Researcher: The target is the Holliday junction resolvase RuvC from Verrucomicrobiota, or possibly one domain of it.

Target sequence: MNETQSKHHRILAVAPSTKGVGFAVLEGRDTLVDWGVKSVTGNKNANSLAKVKELITQYQPGVLVLEDTSTKDSRRAPRIKALSRKIIALAATHKVSVKVFSQEQVRAAFFADGQGTKHAIAEILAQRFPEELGSRLPPKRKPWMSEHYQMDIFDAVALALVLRLKNAKPV

Starting minibinder sequence: MKSIKEIIKKIILKRLKKIDEELLQEMRILRKKINVLEKKEGNMSPDDKELYKILEKKLNVVMKEFVEVKRQIYELED

Structure prediction before any mutation:
């Protein structure tokens, strides 16, 4: 497929997690085309990587976006960091450009003081894409509760939008 | 003064954009139906699992059509 014809128009964002991979596909500036969680069992990294490869071949994105897990403040488990590295290598094999953002960079894109929660971001995204995401917004997590797996979708959408915000032309 | 080629290009582009909107709407409907089944997680009946496979196959077909239509639109706007 010709990279020039689709390069800057379609973003695939992925958010590796304990259950598999959250994903979002953004077309153009602000059209959320697809979203979800690819749940996997068995060999989680191998099966998650296979799901990402399917998304790359199906959507032919110009850019793949994921969290930067190489920073000192990343709290991702070693398996997730390893999967993220393999996803980057997979994208390179398919000649898909890769962009990464730390959690700090994501928060800075959504909040002027860089201070906010993942749930606050998810609320903004649900308001931005009410038909697509409004019914998937998880309840606010109590401190003793694990993060709801549907947050992976919102993490992926946030990453895709951060890339668009950084590429927006000045006013 | 517009050429016939430019007039035909505009007609084709208008048709492609209508198809694009219809494909996007179909993808969103299919994704919403898949999401309902995914909320059941391990509680899917055998009928639910079969419907899930059917919906995923349909979504993959519509997805490929969407990508191709977008490619054609971008090429004409280039």

Modeller: All structures and binding outcomes here are computed predictions, not measurements.

Researcher: The first trial is E68K, in the binder's second helix, where E68 has no lasting contact with the target. What happens?

Modeller: It is predicted to impair binding severely, leaving no reliable placement on the target. The edit reverses a charge, but the contacts don't explain the loss.

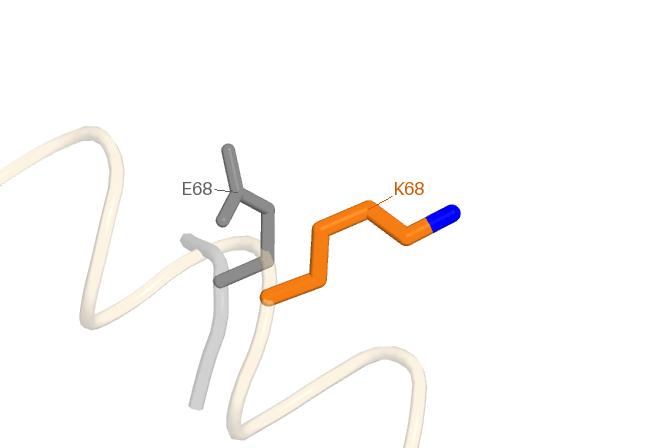
Close-up of E68K, with no target residue near enough to draw; in close-ups the old side chain is gray, the new one orange and target residues blue. The close-ups each come from a single predicted structure, whose polar contacts are dashed; only those that persist from model to model count as bonds in the text.

Researcher: What about K39L with K70Y? K39, in the first helix, grazes the target's S135 and Q150, and K70, in the second, rests against its E27.

Modeller: The pair is expected to hurt badly, and the binding position becomes uncertain. Removing a positive charge beside the target's E27 could be costly, though either edit may be responsible.

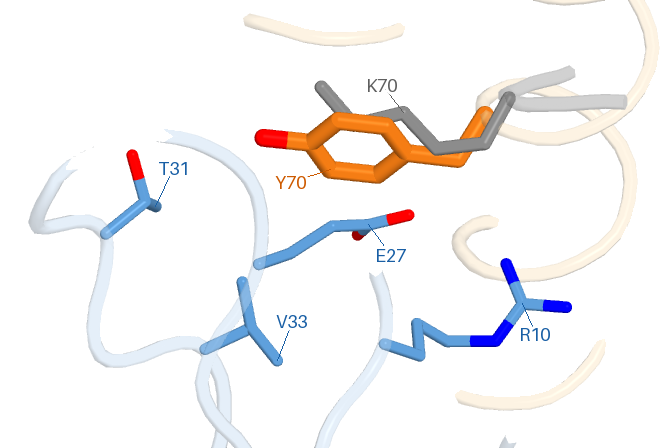
K70Y with target residues R10, E27, T31 and V33.

Researcher: And R31K? This first-helix arginine forms a salt bridge with the target's D34, lies against W35 and hydrogen-bonds to its backbone. It also sits near the target's like-charged K38.

Modeller: That is predicted to be tolerated, with no clear gain, so it isn't kept. Lysine preserves the interactions with D34 and W35, which probably explains the tolerance. Elsewhere, the binder's M27 loses contact with the target's Y59, and R28 loses its hydrogen bond to the target's L32 backbone.

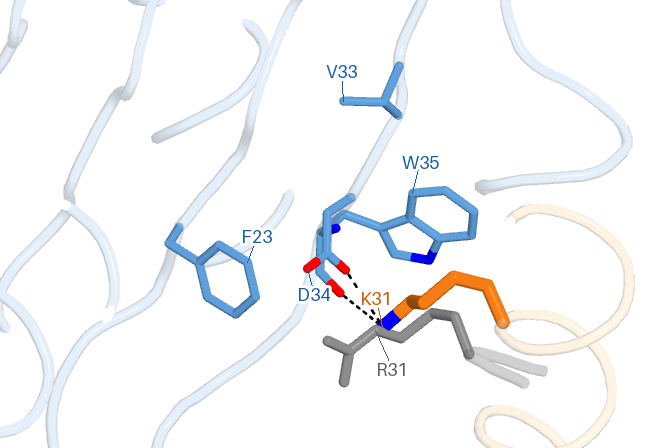
R31K with target residues F23, V33, D34 and W35.

Researcher: The binder's M27, in the first helix, nestles against the target's V33 and Y59. How does M27E fare?

Modeller: It is predicted to be very damaging, and no dependable complex emerges. Glutamate likely suffers from putting a charge against a hydrophobic patch, close to the target's acidic D34.

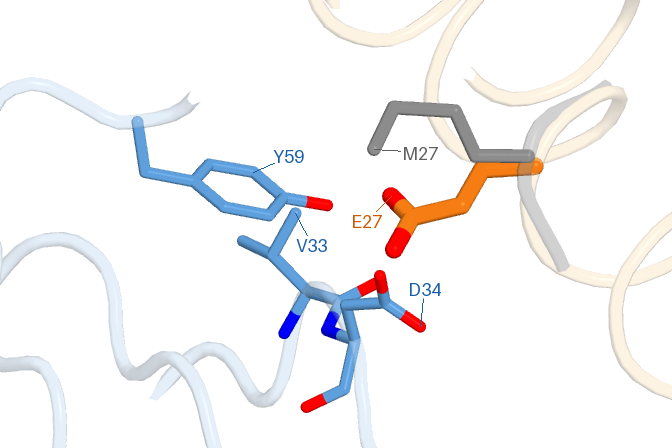
M27E laid onto the earlier design's pose, with target residues V33, D34 and Y59.

Researcher: Take N35R with Y74A. N35, in the first helix, touches and hydrogen-bonds to the target's R136. Y74, in the second, leans on the target's H9 and hydrogen-bonds to its E27.

Modeller: Predicted binding is greatly impaired, with no trustworthy pose. Arginine could repel R136, and alanine has neither tyrosine's ring nor its hydroxyl. Either could account for it.

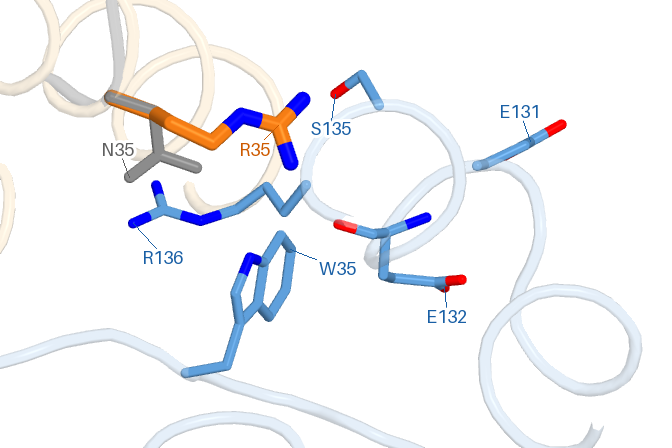
N35R laid onto the earlier design's pose, with target residues W35, E131, E132, S135 and R136.

Researcher: What do E41P and E75S do? E41, in the loop between the helices, brushes the target's K19 and Y149. E75, in the second helix, has no regular partner on the target.

Modeller: They are expected to make little difference and aren't carried forward. Neither new residue holds a target contact, so there was probably little to lose.

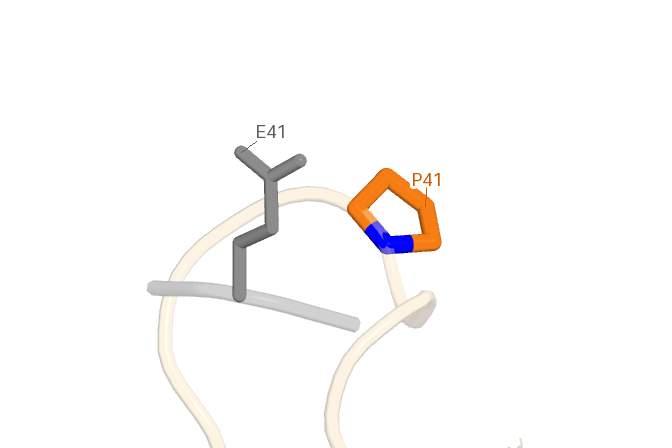
E41P, with the old binder laid onto the new pose and no target residue near enough to draw.

Researcher: And K17E, at a first-helix position with no persistent target contact?

Modeller: This reversal is predicted to be tolerated but brings no benefit, so K17 stays. Glutamate doesn't engage the target either, which fits a position outside the interface.

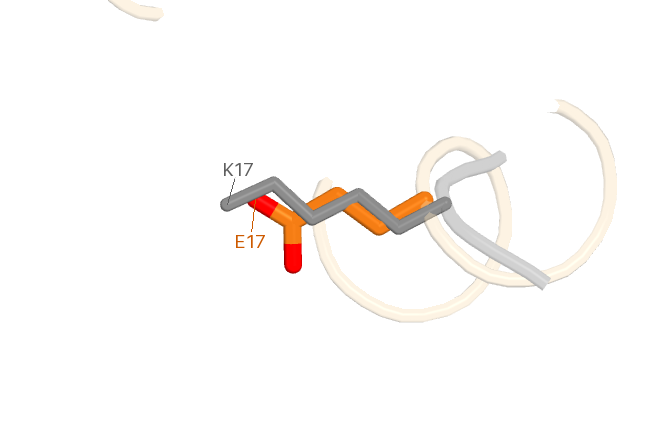
K17E, with no target residue near enough to draw.

Researcher: Now K70R with R71D, both in the second helix. K70 meets the target's E27, while R71 makes no stable contact.

Modeller: Together they are expected to hurt a great deal. R70 still meets the target's E27, and D71 even gains a salt bridge with its R10. The contacts don't explain the drop, but they show that an added salt bridge need not make a better design.

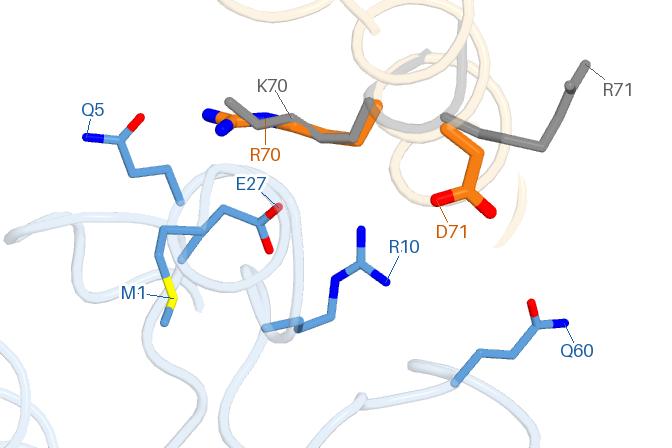
K70R and R71D with target residues M1, Q5, R10, E27 and Q60.

Researcher: K32, in the binder's first helix, only skims the target's E131. What comes of K32R?

Modeller: Predicted binding is essentially unchanged, and the edit is left behind. Arginine forms a salt bridge with E131, but such pairs often contribute little when water competes for both charges, which may apply here.

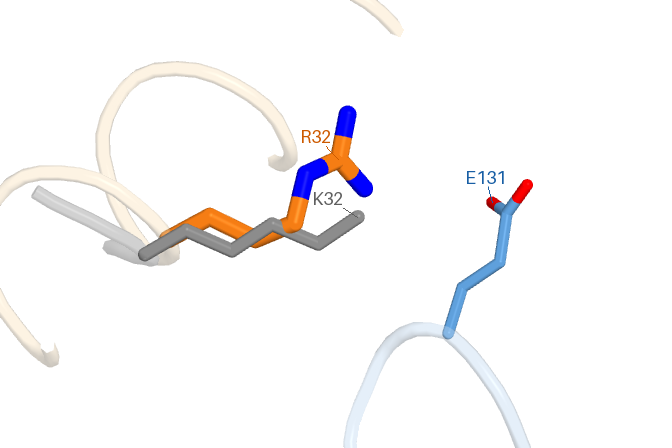
K32R with target residue E131.

Researcher: How about E41S with V67I? E41 has its faint contacts with the target's K19 and Y149, and V67, in the second helix, sits against the target's Y59.

Modeller: The combination is predicted to impair binding. S41 holds no contact, while I67 reaches the target's R10 as well as Y59. However, the binder's M27 loses Y59, and its N60 loses a hydrogen bond to the target's Q58. The larger isoleucine may displace its neighbours, although it isn't tested alone.

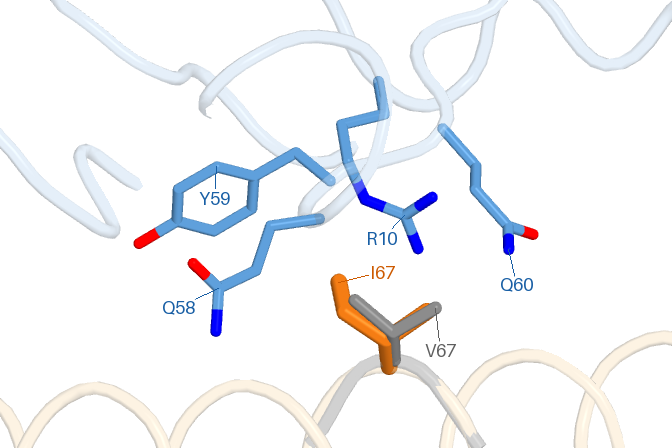
V67I with target residues R10, Q58, Y59 and Q60.

Researcher: Next is M63H with Y74G. M63, in the second helix, lies against the target's Q58 and Y59, and Y74 engages its H9 and E27.

Modeller: Heavy damage is predicted, and the binder has no convincing placement. Histidine brings a rigid, polar ring to a site that may prefer a nonpolar chain. Glycine removes the tyrosine's contacts and tends to weaken helices. The two effects can't be separated.

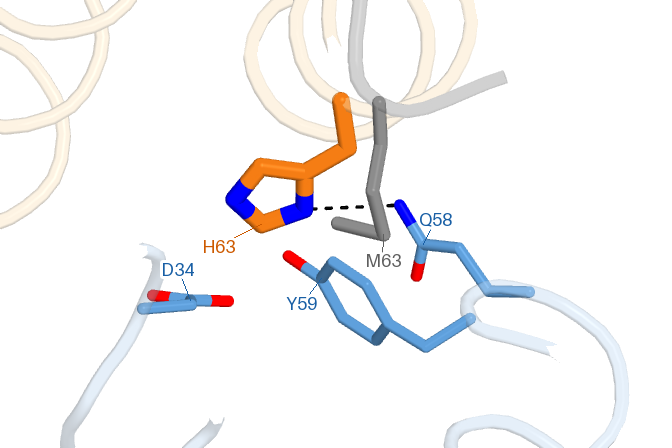
M63H with target residues D34, Q58 and Y59.

Researcher: What about N35T with F66Y? N35 hydrogen-bonds to the target's R136, and F66, in the second helix, covers its E27 and V33.

Modeller: These are expected to help, and both enter the best design so far. T35 keeps the contact and hydrogen bond with R136. Y66 keeps the ring's contacts and adds a hydrogen bond to the target's E27. That hydroxyl is a plausible source of the gain, but threonine may contribute too.

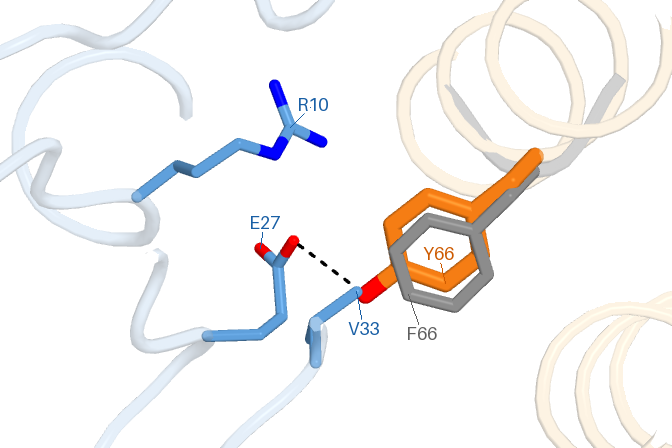
F66Y with target residues R10, E27 and V33.

Researcher: On that design, how do L24R and M63N fare? L24, in the first helix, touches the target's V33, and M63 touches its Q58 and Y59.

Modeller: They are predicted to impair binding sharply, leaving the pose in doubt. Both replace a hydrophobic side chain with a charged or polar one, so poorer packing around V33 or Y59 is a likely cause.

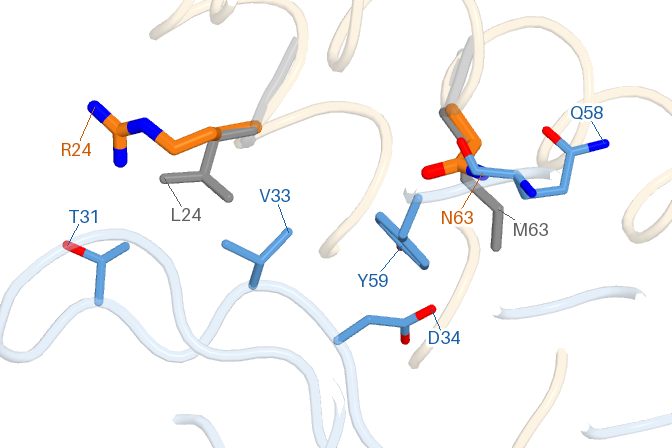
M63N and L24R laid onto the earlier design's pose, with target residues T31, V33, D34, Q58 and Y59.

Researcher: And M63I alone, at that same site against the target's Q58 and Y59?

Modeller: It is predicted to be advantageous and joins N35T and F66Y in the best design so far. Isoleucine touches the same residues, so the gain may come from fit: it stays nonpolar but is shorter, branched near the backbone and less flexible than methionine.

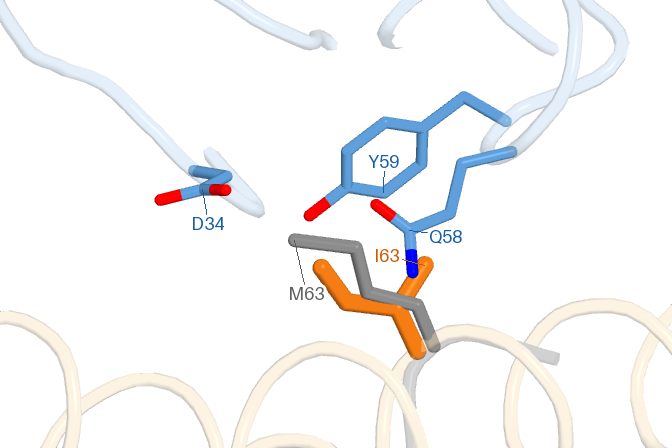
M63I with target residues D34, Q58 and Y59.

Researcher: Consider R28K with R31K. R28, in the first helix, hydrogen-bonds to the target's L32 backbone, touches W35 and forms a salt bridge with E132. R31 holds the target's D34 and W35.

Modeller: The pair is predicted to be tolerated, without improvement, and isn't adopted. K31 retains the D34 and W35 interactions, while K28 makes only glancing contact with the target's E131 and E132. R28's bonds therefore seem less essential than they look.

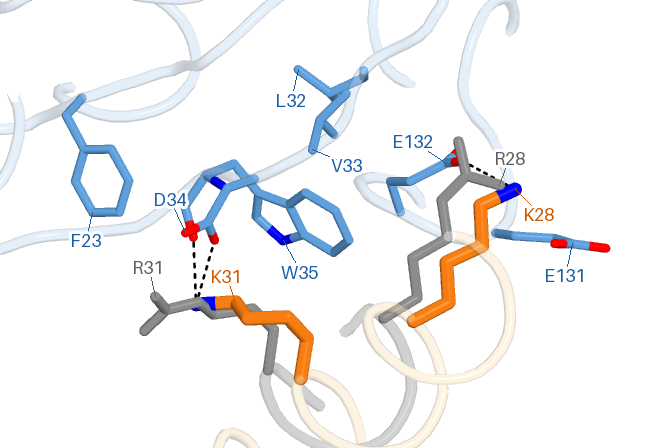
R31K and R28K with target residues F23, L32, V33, D34, W35, E131 and E132.

Researcher: What happens with R31Y and K39L? R31 again starts at the target's D34 and W35, and K39 lightly touches its S135, Y149 and Q150.

Modeller: Expect this to hurt considerably, as the prediction no longer settles on a credible complex. Tyrosine cannot form the salt bridge with D34 and may fit poorly there, though this trial can't rule out the leucine.

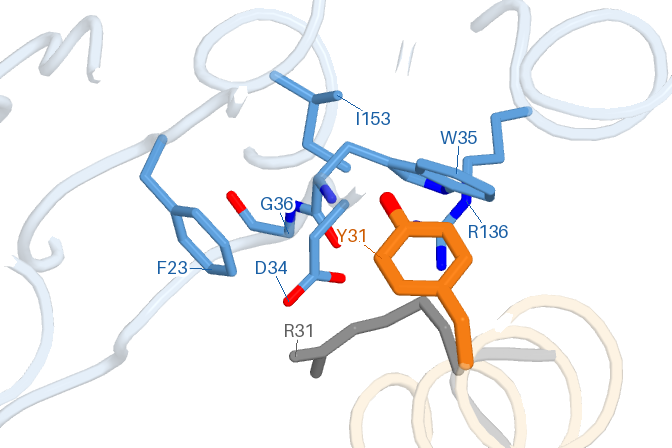
R31Y laid onto the earlier design's pose, with target residues F23, D34, W35, G36, R136 and I153.

Researcher: And T35V with I63L? T35 hydrogen-bonds to the target's R136, and I63 rests on its Q58 and Y59.

Modeller: Although both look conservative, they are predicted to be highly damaging. Valine lacks threonine's hydroxyl and just grazes the target's S135 and R136. Leucine, branched farther out, only skims the target's V33, D34, Q58 and Y59.

The binder's R31 gains a hydrogen bond to the V33 backbone, and Y74 gains packing against the target's E27. But its L24 loses V33, M27 loses Y59, and R28 loses the bond to L32. The interface seems to shift, and either edit could be the cause.

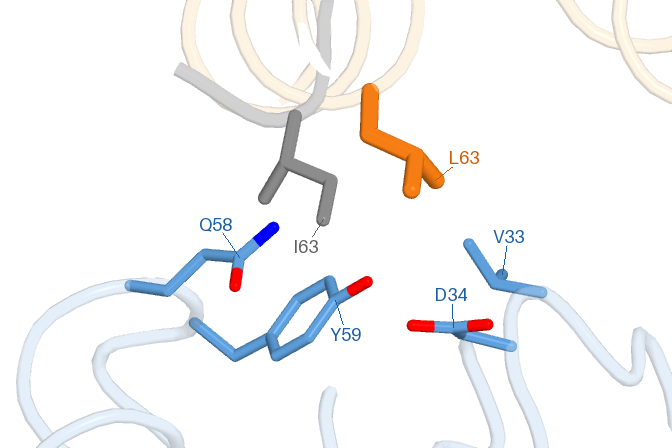
I63L with target residues V33, D34, Q58 and Y59.

Researcher: How about R31K with K39L? R31 has its bonds to the target's D34 and W35, and K39 its light contacts with S135, Y149 and Q150.

Modeller: This is predicted to improve binding, and both edits are kept. K31 preserves the salt bridge and backbone hydrogen bond, with its nearby like charge now the target's R136 instead of K38. L39 only brushes S135 and Q150, so the contacts don't explain the gain.

R31K alone was neutral on the starting design, so the leucine or the combination may matter. The result also points to K70Y and R31Y as the likelier problems in the earlier pairs containing K39L.

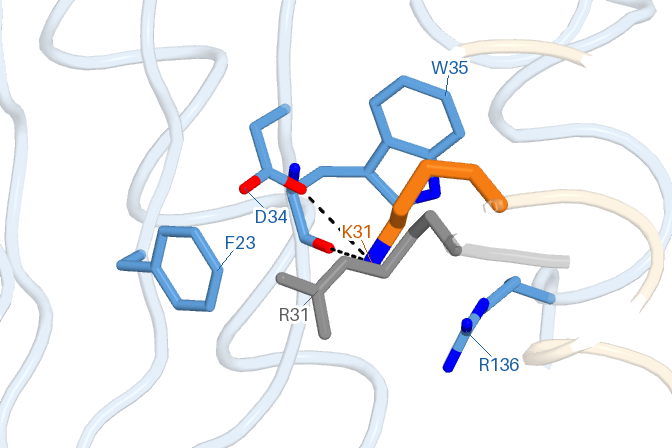
R31K with target residues F23, D34, W35 and R136.

Researcher: Which design is best overall?

Modeller: The one carrying R31K, N35T, K39L, M63I and F66Y. It has a confidently modelled interface and is predicted to bind far better than the start.

Final sequence: MKSIKEIIKKIILKRLKKIDEELLQEMRILKKKITVLELKEGNMSPDDKELYKILEKKLNVVIKEYVEVKRQIYELED

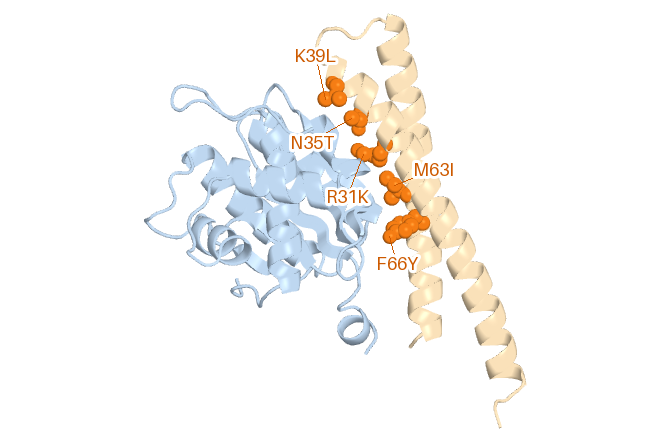
The whole final complex, with the target pale blue, the binder pale orange and side chains that differ from the start as orange spheres.

Researcher: So what does this target want from a binder?

Modeller: The predictions favor nonpolar side chains over the target's V33, Q58 and Y59, supplied by the binder's L24, M27, I63 and V67. Shape seems to matter, with isoleucine preferred to methionine at 63.

Around that patch, they favor lysine or arginine at binder position 31 for the target's D34 and W35, and a small hydrogen-bonding residue such as threonine at 35 for R136. The binder's Y66, K70 and Y74 gather around the target's E27, with both tyrosines hydrogen-bonding to it. Further polar links join the binder's R28, K32, E38 and N60 to the target's E132, E131, R136 and Q58, respectively, though position 28 also accepts lysine.

The predictions argue against glutamate at binder position 27 and, for unclear reasons, lysine at 68. On the weaker evidence of paired edits, they also discourage charged or polar residues at 24 and 63, tyrosine at 31, arginine or valine at 35, leucine at 63, isoleucine at 67, and replacing K70 or Y74.